Researcher: The target is the chromosome partitioning protein ParA from Hyphomicrobiales: MIGFPKFGGGGNGSAPRTRVLALANQKGGVGKTTTAINLGTALAAVGERVLIIDLDPQGNASTGVGAEDRTVSTFEVMSGTGTLKDARFQTTVPGLTISPATIDLMAFERETGMASGRHYRLRDAIAAMTAAEDPEERTTYVLIDCRRA

The starting design is a 93-residue minibinder: QKKREKRLKIAKMLKDTLDIYFDRINENGDDDVFIIEFPGDPDGDDDDFFFSFLMAILKIIDDPLRRKRLDRVIIIDDDFMDKAFKIARKLLQ

Folding the sequences together gives this model.
């Protein structure tokens, strides 16, 4: 009974790859936050399915796209208590979604002092999300709005 | 109207350029992570800064001399910004 040719693409799937782009600010500033929103909007306008992961505790990207109620947020994803599917907030731009930030992300800034630890948590969360998505609706771009590394 | 059409044209060029860039990274079998580091926003929240940045990605990624070995990290410095503004002016006309 295994085999989901209509469902899973049968190992010959033509589903778009999920591409991950991290935006980091070398000296701290707001330019990268505007870039994440504008880049995400531009990619969505040309047919990509975009998720912004707001990893900045100040949450400027999240506020900029109107994600004000953040019951499940990037904090819960990083803590292992929520998923990107649950944190995902649909913006007013078709094809553009966001996992919003809260100030609680400050907890990870000093956890072990490792930016690489945050990278692996997000990588695993992204992989879990895309593995669960239907191929035709799979997220094609993930934009990570990082605080200064 | 014309501003919106130019922005969509630029967005399509950006997508096509990013597709080429990620295809080269994926040929090596590595993960699909690309890092862009900003020096900060010298002009603040201007849309022209955003499009200058995207145009610089387009031009630098499409440079034949850089296509052999493309790093996963692009650093936006003053020289990069100067190139980006020149390219952006041509595309926004």
């Amino acid at each position: 009974m295994i085999g989901f040719p209509k469902f899973g693409g049968g190992g010959n799937g033509s589903a778009p790859r999920t591409r991950v782009l991290a935006l980091a600010n070398q000296k701290g500033g707001v330019g990268k936050t505007t870039t994440a929103i504008n880049l995400g909007t531009a990619l969505a306008a040309v047919g990509e399915r975009v998720l912004i992961i707001d990893l900045d505790p100040q949450g400027n990207a999240s506020t900029g796209v109107g994600a004000e109620d953040r019951t499940v947020s990037t904090f819960e994803v990083m803590s292992g208590t929520g998923t990107l599917k649950d944190a995902r907030f649909q913006t007013t731009v078709p094809g553009l979604t966001i996992s919003p930030a809260t100030i609680d992300l400050m907890a990870f800034e000093r956890e072990t002092g490792m930016a690489s630890g945050r990278h692996y948590r997000l990588r695993d969360a992204i992989a879990a999300m895309t593995a669960a998505e239907d191929p035709e609706e799979r997220t094609t771009y993930v934009l990570i709005d990082c605080r200064r590394a | 109207q014309k501003k919106r059409e130019k922005r969509l044209k630029i967005a399509k060029m950006l997508k096509d350029t990013l597709d080429i860039y990620f295809d080269r990274i994926n040929e090596n079998g590595d993960d699909d992570v690309f890092i862009i580091e900003f020096p900060g926003d010298p002009d603040g929240d201007d849309d022209d800064f955003f499009f200058s940045f995207l145009m610089a990605i387009l031009k630098i990624i499409d440079d034949p001399l850089r296509r052999k070995r493309l790093d996963r990290v692009i650093i936006i410095d003053d020289d990069f910004m100067d190139k980006a503004f020149k390219i952006a002016r041509k595309l926004l006309q």

Where does it sit?

Modeller: The binder's first strand pairs, backbone to backbone, with target V20, A22, A24 and Q26. Its first helix lies against target A42, V46 and Y141 and forms salt bridges with R19 and E48, while its second helix meets target T35, N38 and L39. These structures and all effects on binding are computational judgments from a model of the interface, not measurements.

Researcher: With that design as the incumbent, what do K12→R, I35→Y and F50→D do?

Modeller: Computed binding goes down. Binder K12 and I35 only graze the target, whereas F50 rests on target T35, N38 and L39. Swapping that ring for a charge is a plausible cause, but the mutant has no reliable placement to confirm it.

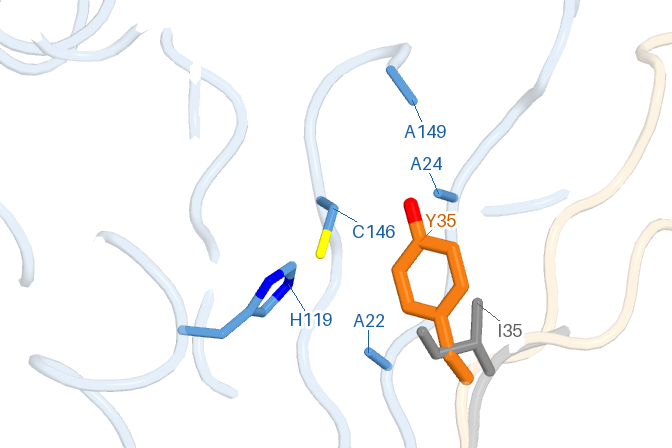
Binder I35→Y near target A22, A24 and H119, with the old side chain gray, the new one orange and target residues blue. In every panel, a dashed line is a polar contact in that particular model; the discussion ignores those that don't recur across predictions.

Researcher: And A11→M, in the first helix?

Modeller: It is predicted to diminish binding. Binder A11 sits against target A42, and the model cannot settle the mutant in place. There may be room for only a small side chain.

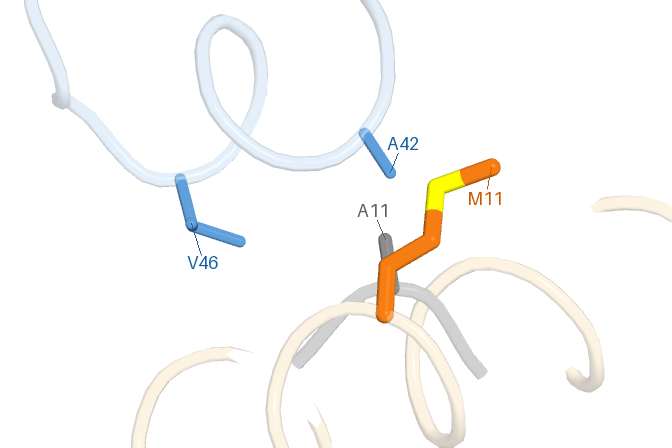
Binder A11→M beside target A42 and V46.

Researcher: What about V33→I, F34→L and I36→V, in and beside the first strand?

Modeller: They are computed to be favorable, making this mutant the incumbent. The binder shifts but keeps its strand pairing. Its I33 reaches target R123 as well as V20, L34 still covers target L21, and V36 gives up target L23. Binder D19 gains a hydrogen bond to target Y141, and binder D31 a salt bridge to target R123. The reshaped hydrophobic strand may seat better, though no single mutation can take the credit.

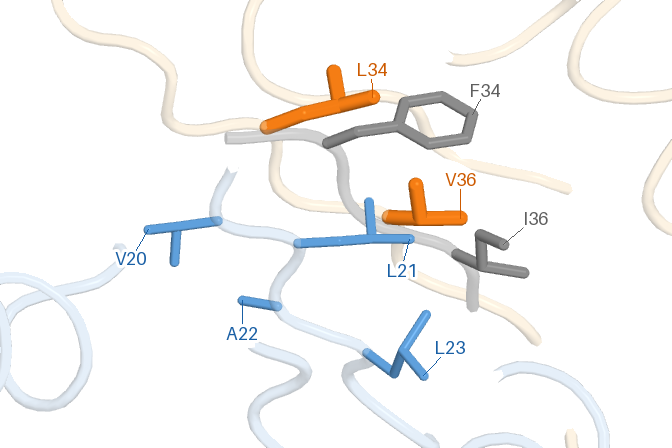
Binder I36→V and F34→L along target V20, L21, A22 and L23.

Researcher: How do D41→R, D46→E and F50→W fare?

Modeller: Computed binding drops sharply, and no dependable complex emerges. Binder D41, in a loop, hydrogen-bonds to target N25 and T35, an arrangement a long, positive arginine probably cannot reproduce. Binder F50 rests on target N38, which D46 only brushes, so the larger tryptophan could also interfere.

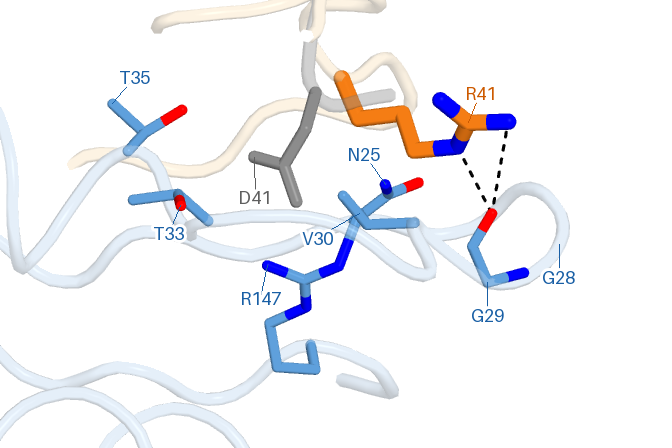
Binder D41→R near target N25, T33 and T35.

Researcher: What does F22→M do in the first helix?

Modeller: It is predicted to boost binding and is carried forward. Methionine keeps the ring's contacts with target R19 and V20 but leaves Y141. Binder D19 and N26 gain hydrogen bonds with target Y141 and R17, while binder D31 and D32 lose contacts. A flexible hydrophobic chain may let the helix settle more comfortably.

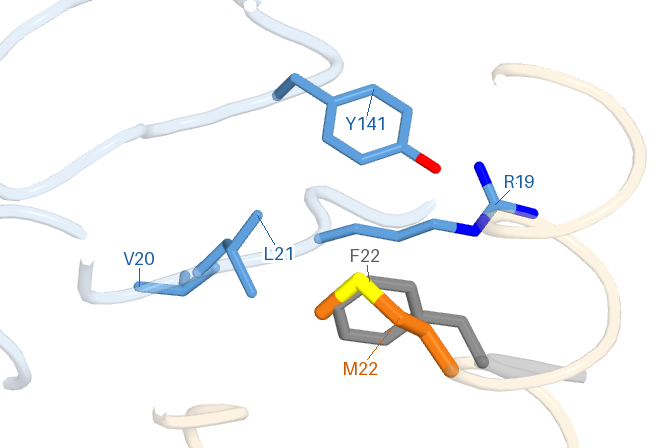
Binder F22→M among target R19, V20 and Y141.

Researcher: And L34→K, E37→I and F53→Y?

Modeller: That mutant is far less likely to bind, by the model, which finds no convincing fit. In the incumbent, L34 covers target L21, E37 hydrogen-bonds to target Q26, and F53 touches target T35. A charge against leucine and a lost hydrogen bond could both contribute.

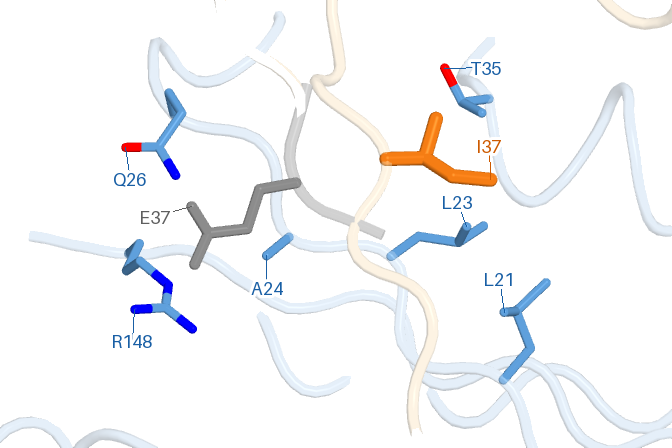
Binder E37→I near target A24 and Q26, with the mutant laid onto the incumbent's pose.

Researcher: What of L34→E, F50→Y and F53→M?

Modeller: They are computed to be strongly unfavorable, leaving the binder's position uncertain. A charge of the opposite sign now replaces the leucine facing target L21, suggesting that this spot needs a hydrophobic partner. However, the second-helix residues meeting target N38 and T35 change too.

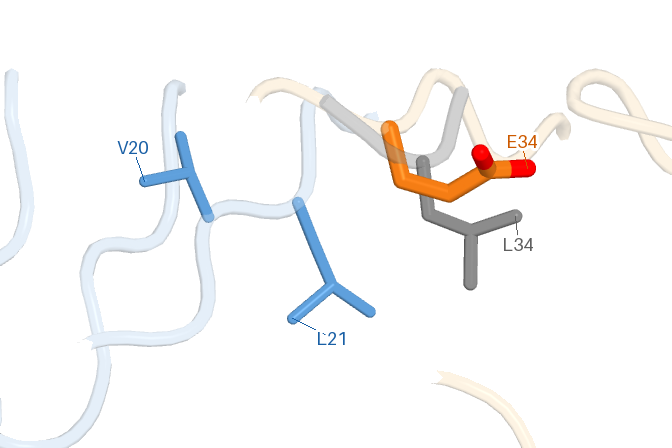
Binder L34→E beside target V20 and L21.

Researcher: How about F38→L, in the first strand?

Modeller: Computed binding falls steeply. The ring spans target L23, A24, N25 and T35. Leucine keeps the strand's hydrogen bonds but nestles against only T35, and binder P39 loses its backbone bond to target K27. Hydrophobicity without the ring's breadth seems insufficient.

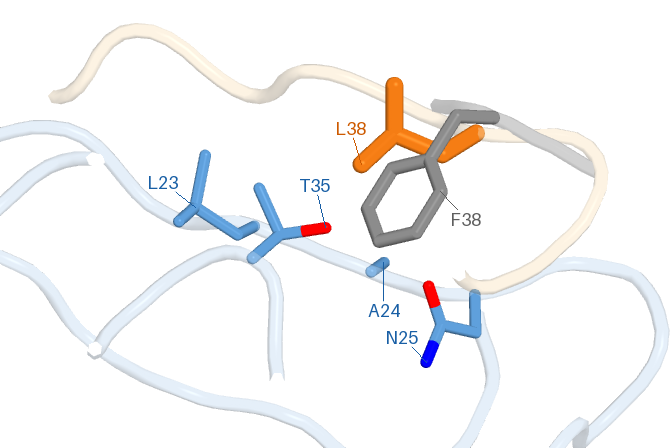
Binder F38→L among target L23, A24, N25 and T35.

Researcher: And L8→K, in the first helix?

Modeller: It is predicted to diminish binding greatly. Binder L8 leans on target A45, and the mutant has no trustworthy placement. Losing that hydrophobic contact may be costly in this incumbent.

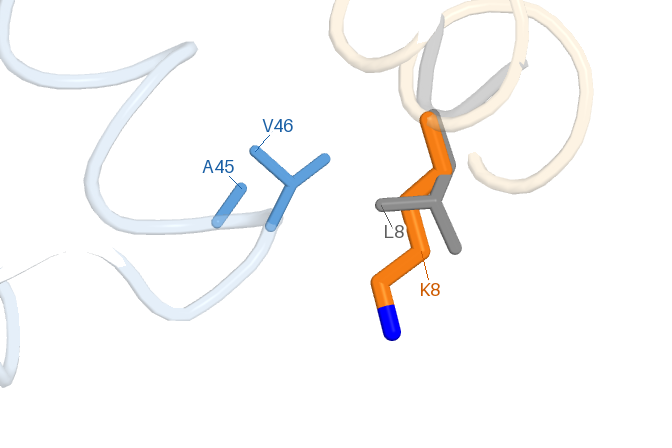
Binder L8→K near target A45 and V46.

Researcher: What happens with I33→F, L34→I and G40→L?

Modeller: Binding becomes much less likely, by the model, with no clear docking. Binder I33 fits among target V20, L21, A22 and R123, where a ring might be crowded. Isoleucine changes the shape facing target L21, and replacing the loop glycine near target N25 may strain the backbone. These effects cannot be separated.

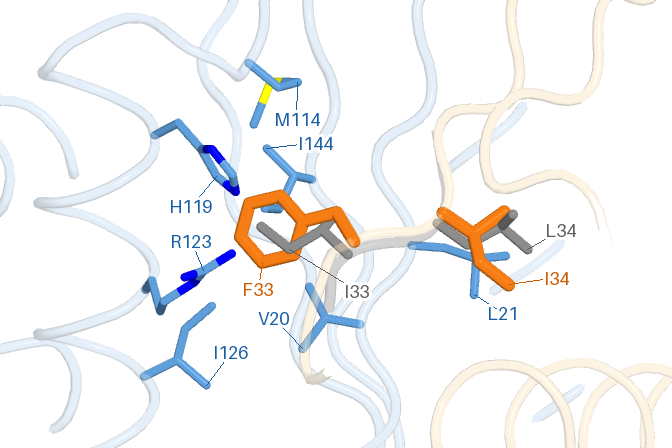
Binder I33→F and L34→I near target V20, L21 and R123.

Researcher: And with L18→I, D19→E and F38→V?

Modeller: The combination is computed to be highly unfavorable, and its geometry is unresolved. Binder L18 and D19 engage target Y141, with D19 also pairing with target R19, so altered branching or length could matter. Losing the binder's F38 ring is also suspect, given the leucine result.

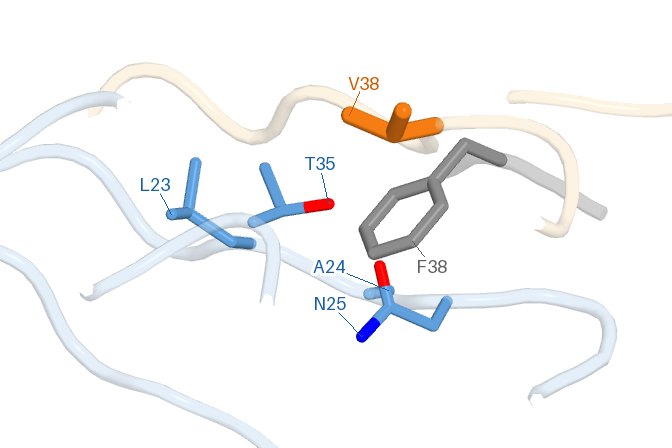
Binder F38→V among target L23, A24, N25 and T35.

Researcher: What does K15→V do in the first helix?

Modeller: Computed binding goes far down. Binder K15 lays its long chain over target L43 and V46 and pairs its charge with target E48. Valine lacks both the reach and the charge, which may be why the mutant finds no secure position.

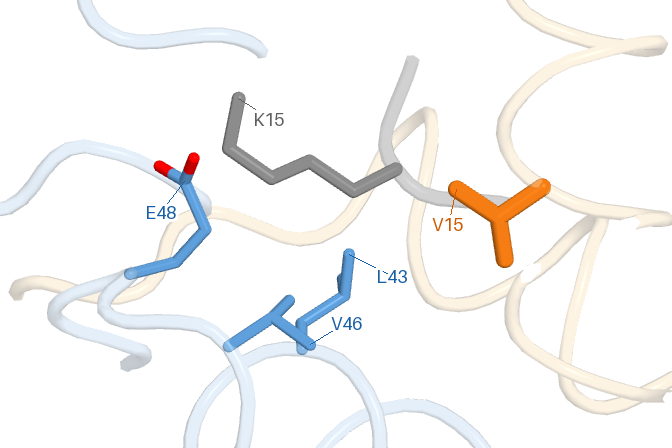
Binder K15→V near target L43, V46 and E48, with the mutant laid onto the incumbent's pose.

Researcher: And P42→A, in the loop after the first strand?

Modeller: It is computed to be unfavorable. Proline skims target T33, T35 and N38, while alanine brushes target V30. Such light contacts do not explain the loss; proline's stiffness may help shape the loop.

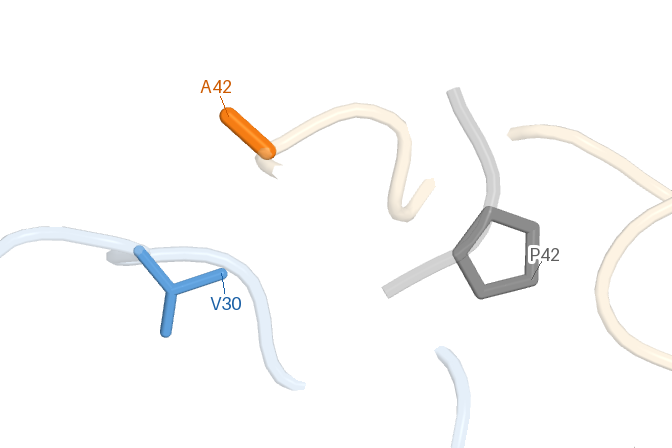
Binder P42→A near target V30, with the incumbent laid onto the mutant's pose.

Researcher: How do A11→H, D23→F and L34→Q fare?

Modeller: They are predicted to diminish binding severely, with no credible arrangement on the target. Histidine adds bulk by target A42, phenylalanine removes a salt bridge to target R19, and glutamine brings polarity to the position facing target L21. Any of these could be responsible.

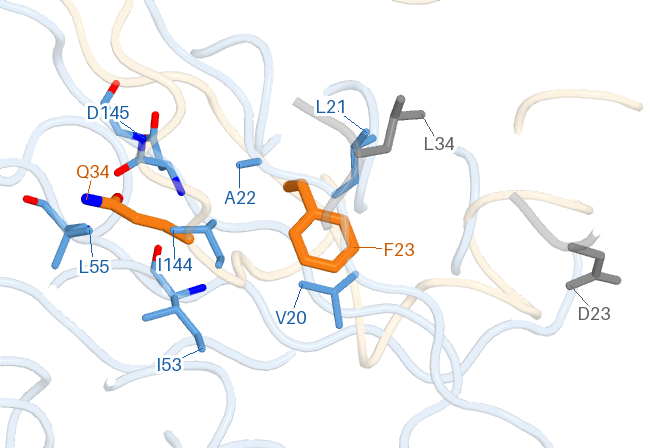
Binder D23→F and L34→Q with target V20, L21 and A22, the mutant laid onto the incumbent's pose.

Researcher: What about L8→K, I35→E and G44→E?

Modeller: Computed binding goes up, and this mutant becomes the incumbent. Binder position 8 moves from target A45 to V46, and strand position 35 from target M114 to A22. Loop residue E44 makes a backbone hydrogen bond with target T33, where glycine has no steady contact, and binder F50 gains target L39. Since L8→K alone is computed to be very unfavorable, one or both glutamates probably compensate.

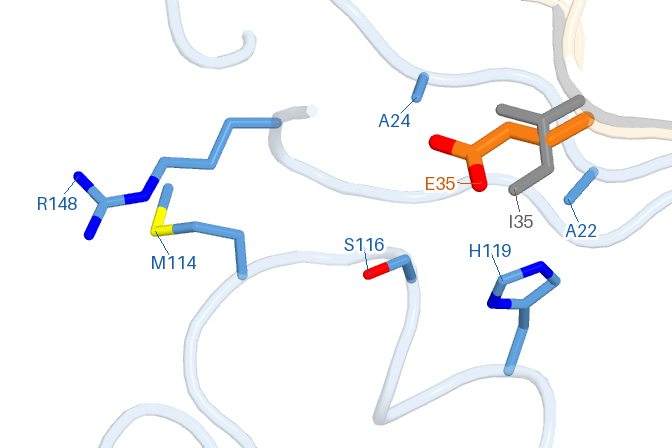
Binder I35→E near target A22, M114 and H119.

Researcher: Which design is best overall?

Modeller: This one, which is far more likely to bind than the start, by the model. It carries L8→K, F22→M, V33→I, F34→L, I35→E, I36→V and G44→E: QKKREKRKKIAKMLKDTLDIYMDRINENGDDDILEVEFPGDPDEDDDDFFFSFLMAILKIIDDPLRRKRLDRVIIIDDDFMDKAFKIARKLLQ

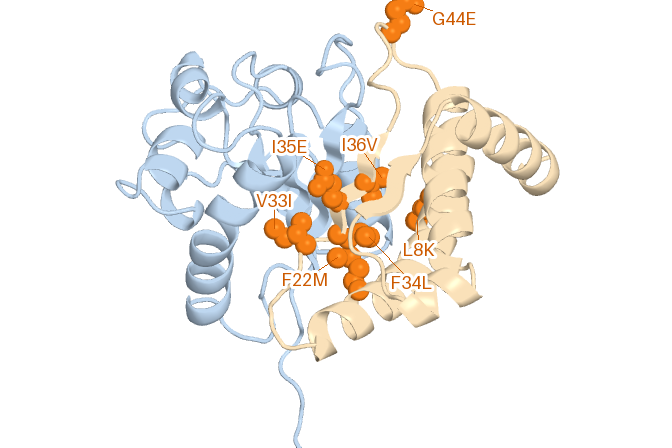
The final complex, with the target pale blue, the binder pale orange and side chains that differ from the start as orange spheres.

Researcher: So what does this target want from a binder?

Modeller: The predictions favor a binder strand paired along target V20 to Q26, with aliphatic residues at 33, 34 and 36 and phenylalanine at 38. In the binder's first helix, they favor a small residue at 11, lysine at 15 for target E48, methionine at 22, and aspartates at 19 and 23 for target R19. The binder's loop holds target T33 to T35 through D41, P42 and E44, while its F50 and F53 cover the adjoining target helix.

They argue against enlarging binder A11, shrinking F38, replacing K15 or P42, or introducing K8 alone. Polar residues at binder position 34 and replacements for D41 or F50 also look risky, though that evidence comes only from combined mutations.